# Shaping a nanobody against an Acetobacteraceae histidine kinase

The target, a histidine kinase from Acetobacteraceae (possibly one domain of it): MQINRRSASEASLVQDGRELLDLTAVEAGEAEFAQLLDRLEAWLAMAGGAPRIALAYREGLLGQVEADLPLQLLVVEEDPHDDPPLRLLRRSVPAGPAALEAMLAVTERRLQAQPGRAP

The starting nanobody: ELQLVESGGGLVQAGGSLTVSCAASGFTFSDYVMGWSRQAPGKERELVAAIDDGGIYALADTVKGRFTISRDNAKNTLYLQMNSLKPEDTAMYYCAASTRLEALLNAGEFDYWGQGTQVTVSG

Co-folded model of the target and the binder:
């Protein structure tokens, strides 16, 4: 399913070329309508696709974790050169799709700024 | 306690008009997406119309041009005006409420439901 935006105040929910719902803004402003459609499209993306998880792993330590859905994260680390060689980390992760996007945006900027790396 | 009570259902001839209403209590009405779903015997429940507090509404394609959803936040009341009724519109009509915007797209996103009001279209 996807949202087809027809104008600043009208849109359709479409599945397989069929219109299912007609969405109309009568009292909402153009910016408010667009923002609400953005939220609905984000929800459709999660409902129709795989939820995402992003995690930062730095120098053997698990840092920031963001996810589209609430989840329990279990990380099994096995390295025979560690003491102990087997570790299990557990973290409760709340849903944070906006925080996930922010984390990705910051990471992309850092990737572009890395010293000595060719594009 | 959150309560949704539908009224205004009845028997009407094909081509006729009917308004169903939903009286809401026990919550801040303006914070909720409100909607109408219907279920005919032996069929799955379907979203008919939904409306948020910001003046955005959704209408099923099958009722576009015939049905109008509205809300009166001062009276905590949701309305569905049904015109040009067809025998296929015969169903139990349920009022529903949710704090989630995605209820505009999917009846499964409503958390609270009334007991329904029967609309029967003959002819």
């Amino acid at each position: 399913m996807q949202i087809n935006r027809r104008s600043a105040s009208e849109a359709s929910l479409v599945q397989d070329g069929r219109e299912l719902l007609d969405l109309t803004a009568v009292e909402a402003g153009e910016a408010e309508f667009a923002q609400l459609l953005d939220r609905l499209e984000a929800w459709l993306a999660m409902a129709g696709g795989a939820p995402r998880i992003a995690l930062a792993y730095r120098e053997g330590l698990l840092g920031q974790v963001e996810a589209d859905l609430p989840l329990q994260l279990l990380v099994v680390e096995e390295d025979p050169h560690d003491d102990p060689p087997l570790r299990l980390l557990r973290r409760s992760v709340p849903a944070g799709p906006a925080a996930l996007e922010a984390m990705l945006a910051v990471t992309e900027r850092r990737l572009q700024a890395q010293p000595g790396r060719a594009p | 306690e959150l309560q949704l009570v539908e009224s205004g259902g009845g028997l009407v001839q094909a081509g006729g008009s009917l308004t169903v209403s939903c009286a809401a209590s026990g919550f801040t009405f303006s914070d909720y997406v409100m909607g109408w779903s219907r279920q005919a015997p032996g069929k799955e429940r379907e979203l008919v119309a939904a409306i948020d507090d910001g003046g955005i509404y959704a209408l099923a394609d099958t009722v576009k041009g015939r049905f109008t959803i509205s809300r009166d936040n001062a009276k905590n009341t949701l309305y569905l005006q049904m015109n040009s009724l067809k025998p296929e519109d015969t169903a139990m009509y349920y009022c529903a409420a949710s704090t989630r915007l995605e209820a505009l797209l999917n009846a499964g996103e409503f958390d609270y439901w009334g007991q329904g009001t029967q609309v029967t279209v003959s002819g």

The site combines a target strand (Glu19 to Ala25), the following loop (Val26 to Ala28) and a helix bearing Leu36, Arg39, Leu40, Trp43 and Leu44. The binder's CDR2 forms backbone hydrogen bonds with the strand and loop, while CDR3 faces the helix. Numbering is sequential along each chain, not by an antibody scheme.

All structures, and all verdicts on binding, are computed rather than measured.

## The edges of the site

Problem: What does Gly54Leu in CDR2 do to the starting design?

Solution: It gives a comparable predicted binder. Leucine keeps glycine's backbone hydrogen bond to target Ala28, but its side chain adds no packing. The start remains the working design.

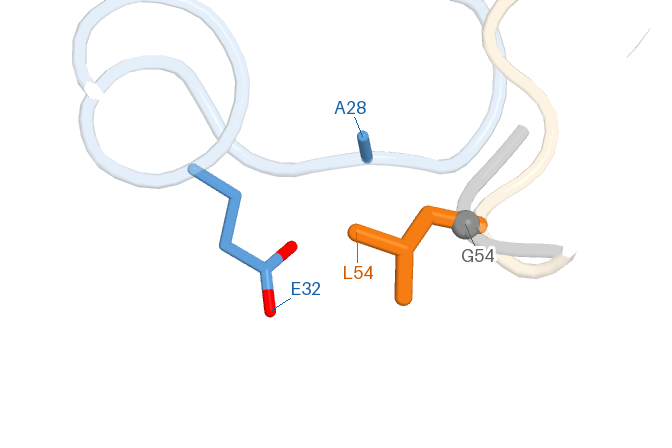
Gly54Leu near target Ala28 and Glu32, with the old residue in gray, the new in orange and the target's in blue. Each close-up shows one of several predicted models, with close polar atoms joined by dashes; the text follows the consensus of the predictions, so the two can differ.

Problem: How does Asn106Phe in CDR3 fare?

Solution: This is a better predicted binder and becomes the working design. Asparagine touches only target Trp43, whereas phenylalanine also reaches Met1 and Leu44, a nonpolar patch that probably suits a ring more than an amide. Binder Glu102 gains a hydrogen bond to that tryptophan, while Leu105 loses contact with it.

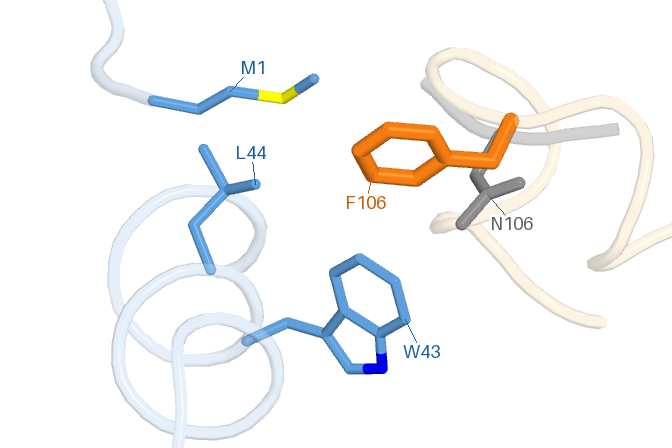
Asn106Phe beside target Met1, Trp43 and Leu44.

Problem: What follows from Tyr57Phe/Leu101Gln, in CDR2 and CDR3?

Solution: The design is a similar predicted binder, and neither change is kept. Phe57 preserves tyrosine's contacts with target Thr24 and Val26. Gln101 holds target Leu36 but gives up Arg39 and Leu40, and binder Glu102 loses its hydrogen bond. The contacts do not explain why these losses cost so little.

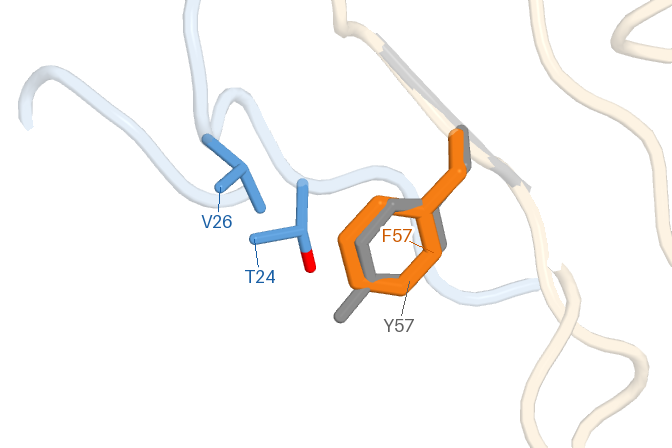
Tyr57Phe with target Thr24 and Val26.

Problem: What does Gly54Leu do with Phe106 in place?

Solution: Now it yields a better predicted binder and is carried forward. Leu54 keeps the bond to target Ala28 and also lies against Glu32. Binder Tyr57 gains a hydrogen bond to target Glu27, though a few contacts elsewhere lapse. The value of a change evidently can depend on the rest of the binder.

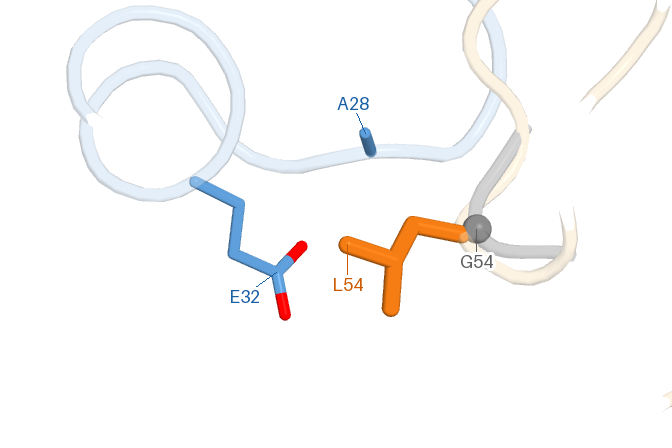
Gly54Leu alongside target Ala28 and Glu32.

## The CDR2 strand and its CDR3 partners

Problem: How does Ala58Ile/Leu101Met compare with the working design?

Solution: It is a far poorer predicted binder and is set aside. Previously Ala58 rested on target Leu21, and Leu101 on target Leu36 and Arg39; the variant cannot be placed reliably. Branched isoleucine may crowd the paired strands, but the two changes are not separated here.

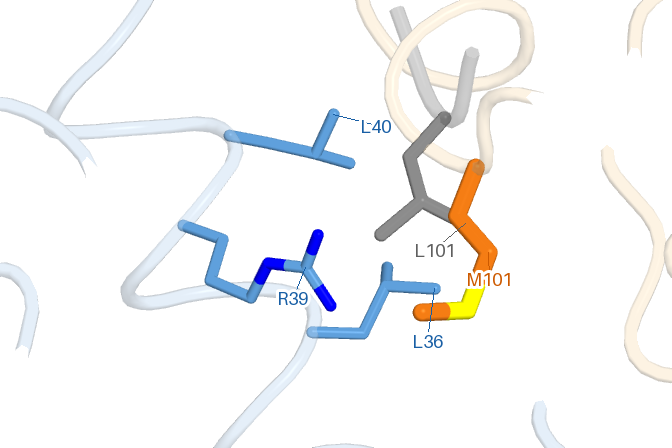
Leu101Met laid onto the earlier pose, with target Leu36, Arg39 and Leu40.

Problem: What happens with Ile56Leu in CDR2?

Solution: A much poorer predicted binder results, so Ile56 stays. Isoleucine nestles against target Ala28, Phe33 and Leu36, where loop meets helix, while the leucine variant has no dependable binding arrangement. Since the two residues match in size and are both nonpolar, the position of the branch probably matters.

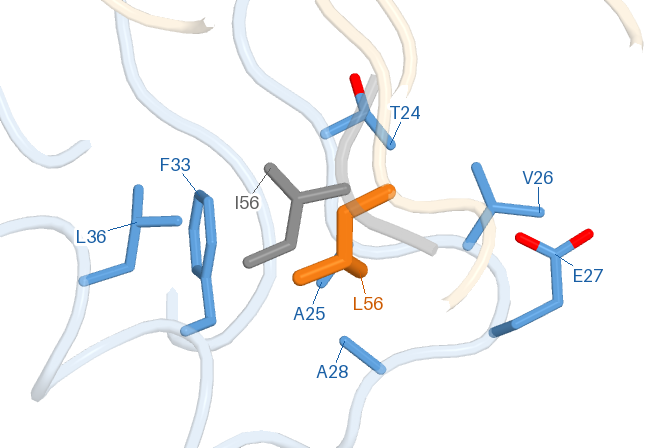
Ile56Leu overlaid on the earlier pose, near target Ala28, Phe33 and Leu36.

Problem: What comes of Tyr57Phe/Phe106Tyr, which removes one hydroxyl and adds another?

Solution: The pair makes a far poorer predicted binder and is dropped. Phe57 loses the hydrogen bond to target Glu27, and Tyr106 keeps target Trp43 but leaves Met1, Leu13 and Leu44. Binder Leu54 and Gly55 also lose backbone bonds to the target loop. A hydroxyl may fit badly in the nonpolar patch, although either change could be responsible.

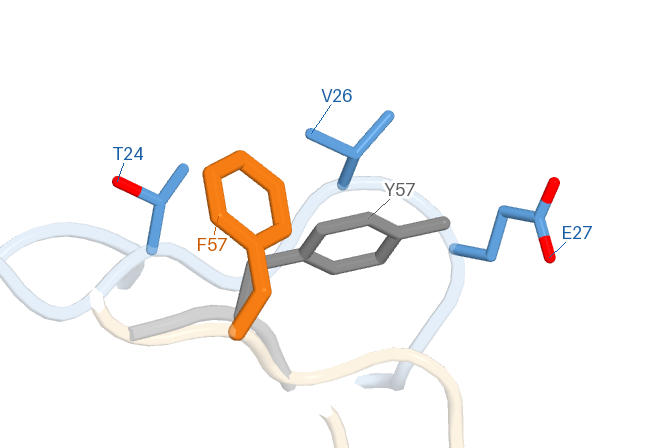
Tyr57Phe with target Thr24, Val26 and Glu27.

## The target helix and neighboring loop

Problem: What is the effect of Leu101Val/Glu102Gln in CDR3?

Solution: This design is a better predicted binder, and both changes join the working design. Val101 touches target Leu40 as well as the Leu36 and Arg39 that leucine reached. Gln102 stays against target Trp43 without glutamate's charge. Improved packing or easier burial of a neutral side chain could contribute, but neither is isolated.

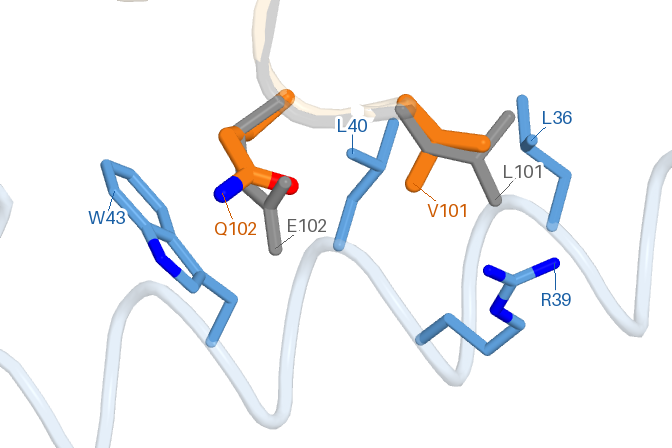
Leu101Val/Glu102Gln facing target Leu36, Arg39, Leu40 and Trp43.

Problem: How does Leu104Ile, further along CDR3, turn out?

Solution: It is a poorer predicted binder, and Leu104 is retained. The side chain's contact moves from target Leu36 to Leu40, while binder Leu54 and Gly55 lose backbone bonds to the target loop. The altered branching may shift the binder enough to loosen CDR2, despite some new packing elsewhere.

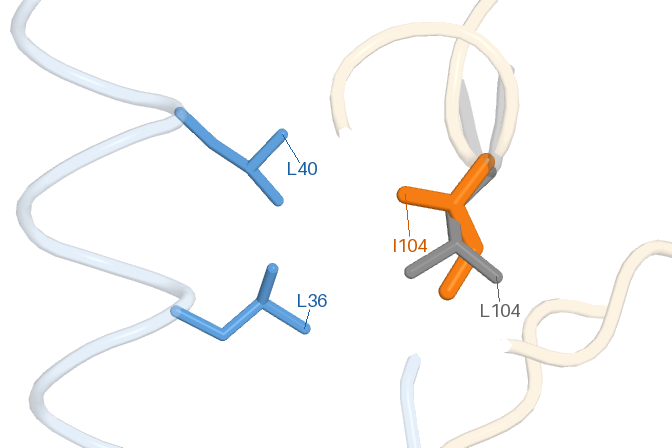
Leu104Ile near target Leu36 and Leu40.

Problem: What does Tyr57Leu do in CDR2?

Solution: The result is about as good a predicted binder, and the working design keeps Tyr57. Leucine maintains the backbone bond to target Thr24 and the contact with Val26, but loses Glu27. This suggests that neither tyrosine's ring nor its hydroxyl is essential.

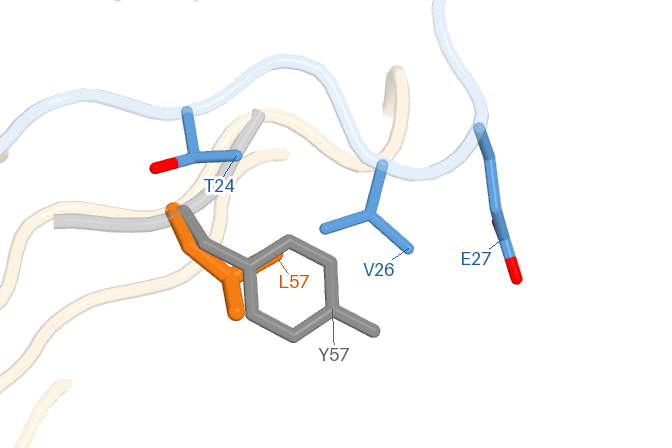
Tyr57Leu beside target Thr24, Val26 and Glu27.

Problem: How does the binder respond to Gln102Leu in CDR3?

Solution: It becomes a poorer predicted binder, so Gln102 remains. Leucine still meets target Trp43, but binder Glu109 loses that residue and binder Val101 loses target Arg39. A polar side chain here may support the neighboring contacts better than a purely nonpolar one.

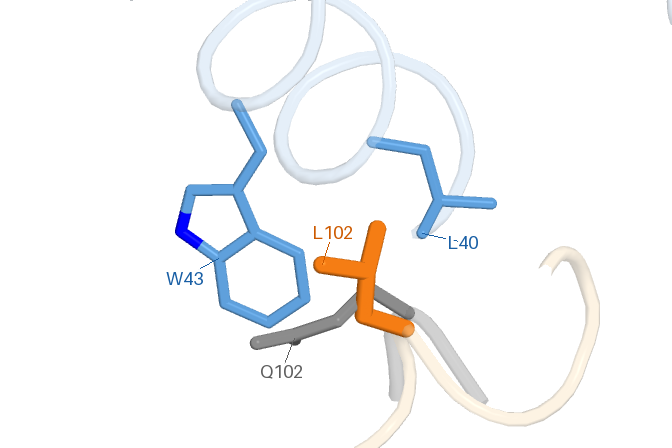
Gln102Leu with target Leu40 and Trp43.

Problem: What happens with Val101Phe in CDR3?

Solution: A better predicted binder emerges and takes over as the working design. Phenylalanine keeps valine's contacts with target Leu36, Arg39 and Leu40 and extends to Trp43, plausibly covering the helix more fully. Binder framework residue Arg71 also gains a salt bridge to target Glu27.

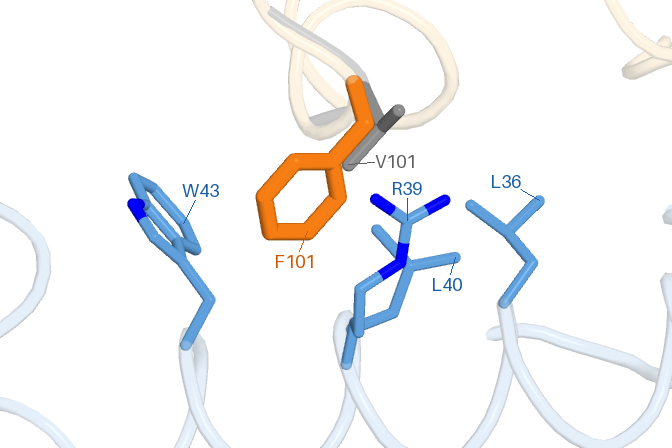
Val101Phe against target Leu36, Arg39, Leu40 and Trp43.

## Between the target's strand and helix

Problem: How does Ala58Tyr/Phe101Ile, spanning CDR2 and CDR3, fare?

Solution: It is a far poorer predicted binder, with no trustworthy placement, and is discarded. Ala58 only grazes target Asp22 and Leu23, yet tyrosine may not fit beside the paired strands. Isoleucine also removes the ring that reached target Trp43, so the cause is uncertain.

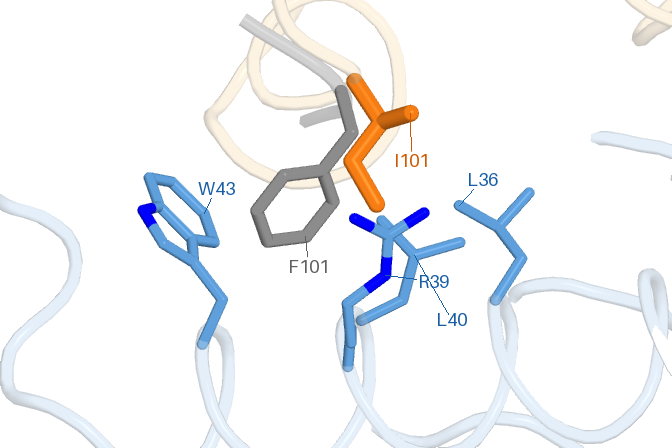
Phe101Ile superimposed on the earlier pose, with target Leu36, Arg39, Leu40 and Trp43.

Problem: What is the effect of Leu105Trp in CDR3?

Solution: This change gives a much poorer predicted binder and is not kept. Leu105 sits among target Leu13, Leu21, Leu23, Leu40 and Leu44. With tryptophan no reliable complex is predicted, probably because its double ring is too large for this pocket.

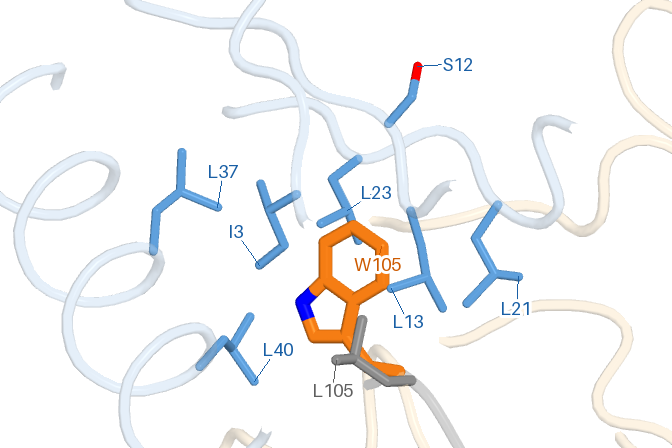
Leu105Trp laid onto the earlier pose, among target Leu13, Leu21, Leu23 and Leu40.

Problem: What about Leu105Asn at the same position?

Solution: It too is a far poorer predicted binder, with no clear docking position, so Leu105 stays. Asparagine is close to leucine in shape, but would bury a polar amide among the target's leucines. Together, the two variants suggest that the pocket selects for both size and nonpolar character.

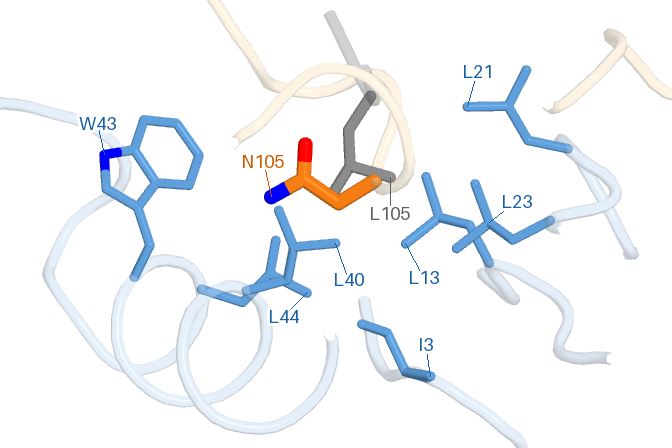
Leu105Asn overlaid on the earlier pose, among target Leu13, Leu21, Leu23, Leu40 and Leu44.

Problem: What does Ala58Leu in CDR2 do alone?

Solution: The design is a far poorer predicted binder, and Ala58 is kept. Alanine lightly brushes target Asp22 and Leu23, whereas the leucine variant cannot be positioned with confidence. Lack of room is the likely reason, which would also fit the designs carrying isoleucine or tyrosine here.

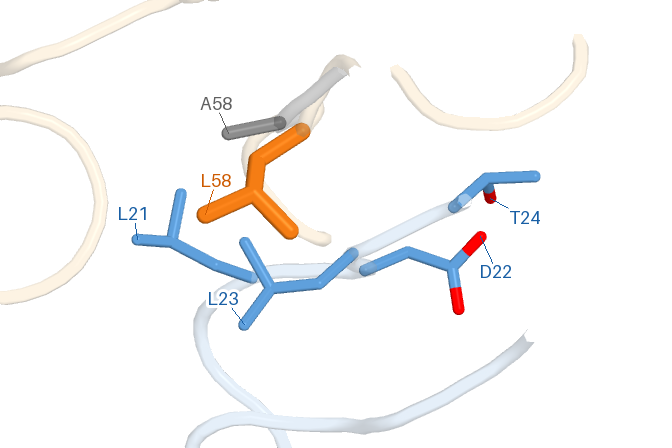
Ala58Leu superimposed on the earlier pose, beside target Leu21, Asp22, Leu23 and Thr24.

## The whole interface

The best design carries Gly54Leu/Leu101Phe/Glu102Gln/Asn106Phe and is a far better predicted binder than the start, with a confidently modelled interface.

Its sequence: ELQLVESGGGLVQAGGSLTVSCAASGFTFSDYVMGWSRQAPGKERELVAAIDDLGIYALADTVKGRFTISRDNAKNTLYLQMNSLKPEDTAMYYCAASTRFQALLFAGEFDYWGQGTQVTVSG

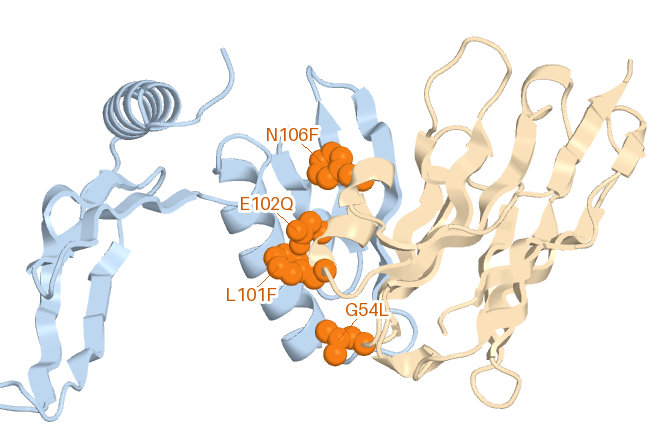
The final complex, with the target pale blue, the binder pale orange and the side chains that differ from the start as orange spheres.

The predictions favor a binder whose backbone pairs with the target's strand and loop through positions 54, 55, 57, 59 and 61, flanked by salt bridges from Lys64 and Arg71 to target Asp22 and Glu27. Along this stretch they prefer isoleucine at 56 and a small alanine at 58. Position 57 accepts tyrosine or leucine, and Leu54 helps once Phe106 is present.

In CDR3, they favor phenylalanine at 101 and 106 against the target helix, leucine at 104, and Leu105 in the leucine-lined pocket. At 102, beside target Trp43, glutamine is preferred to leucine. The main things to avoid are bulk at 58, a large or polar residue at 105, and swaps between leucine and isoleucine at 56 or 104.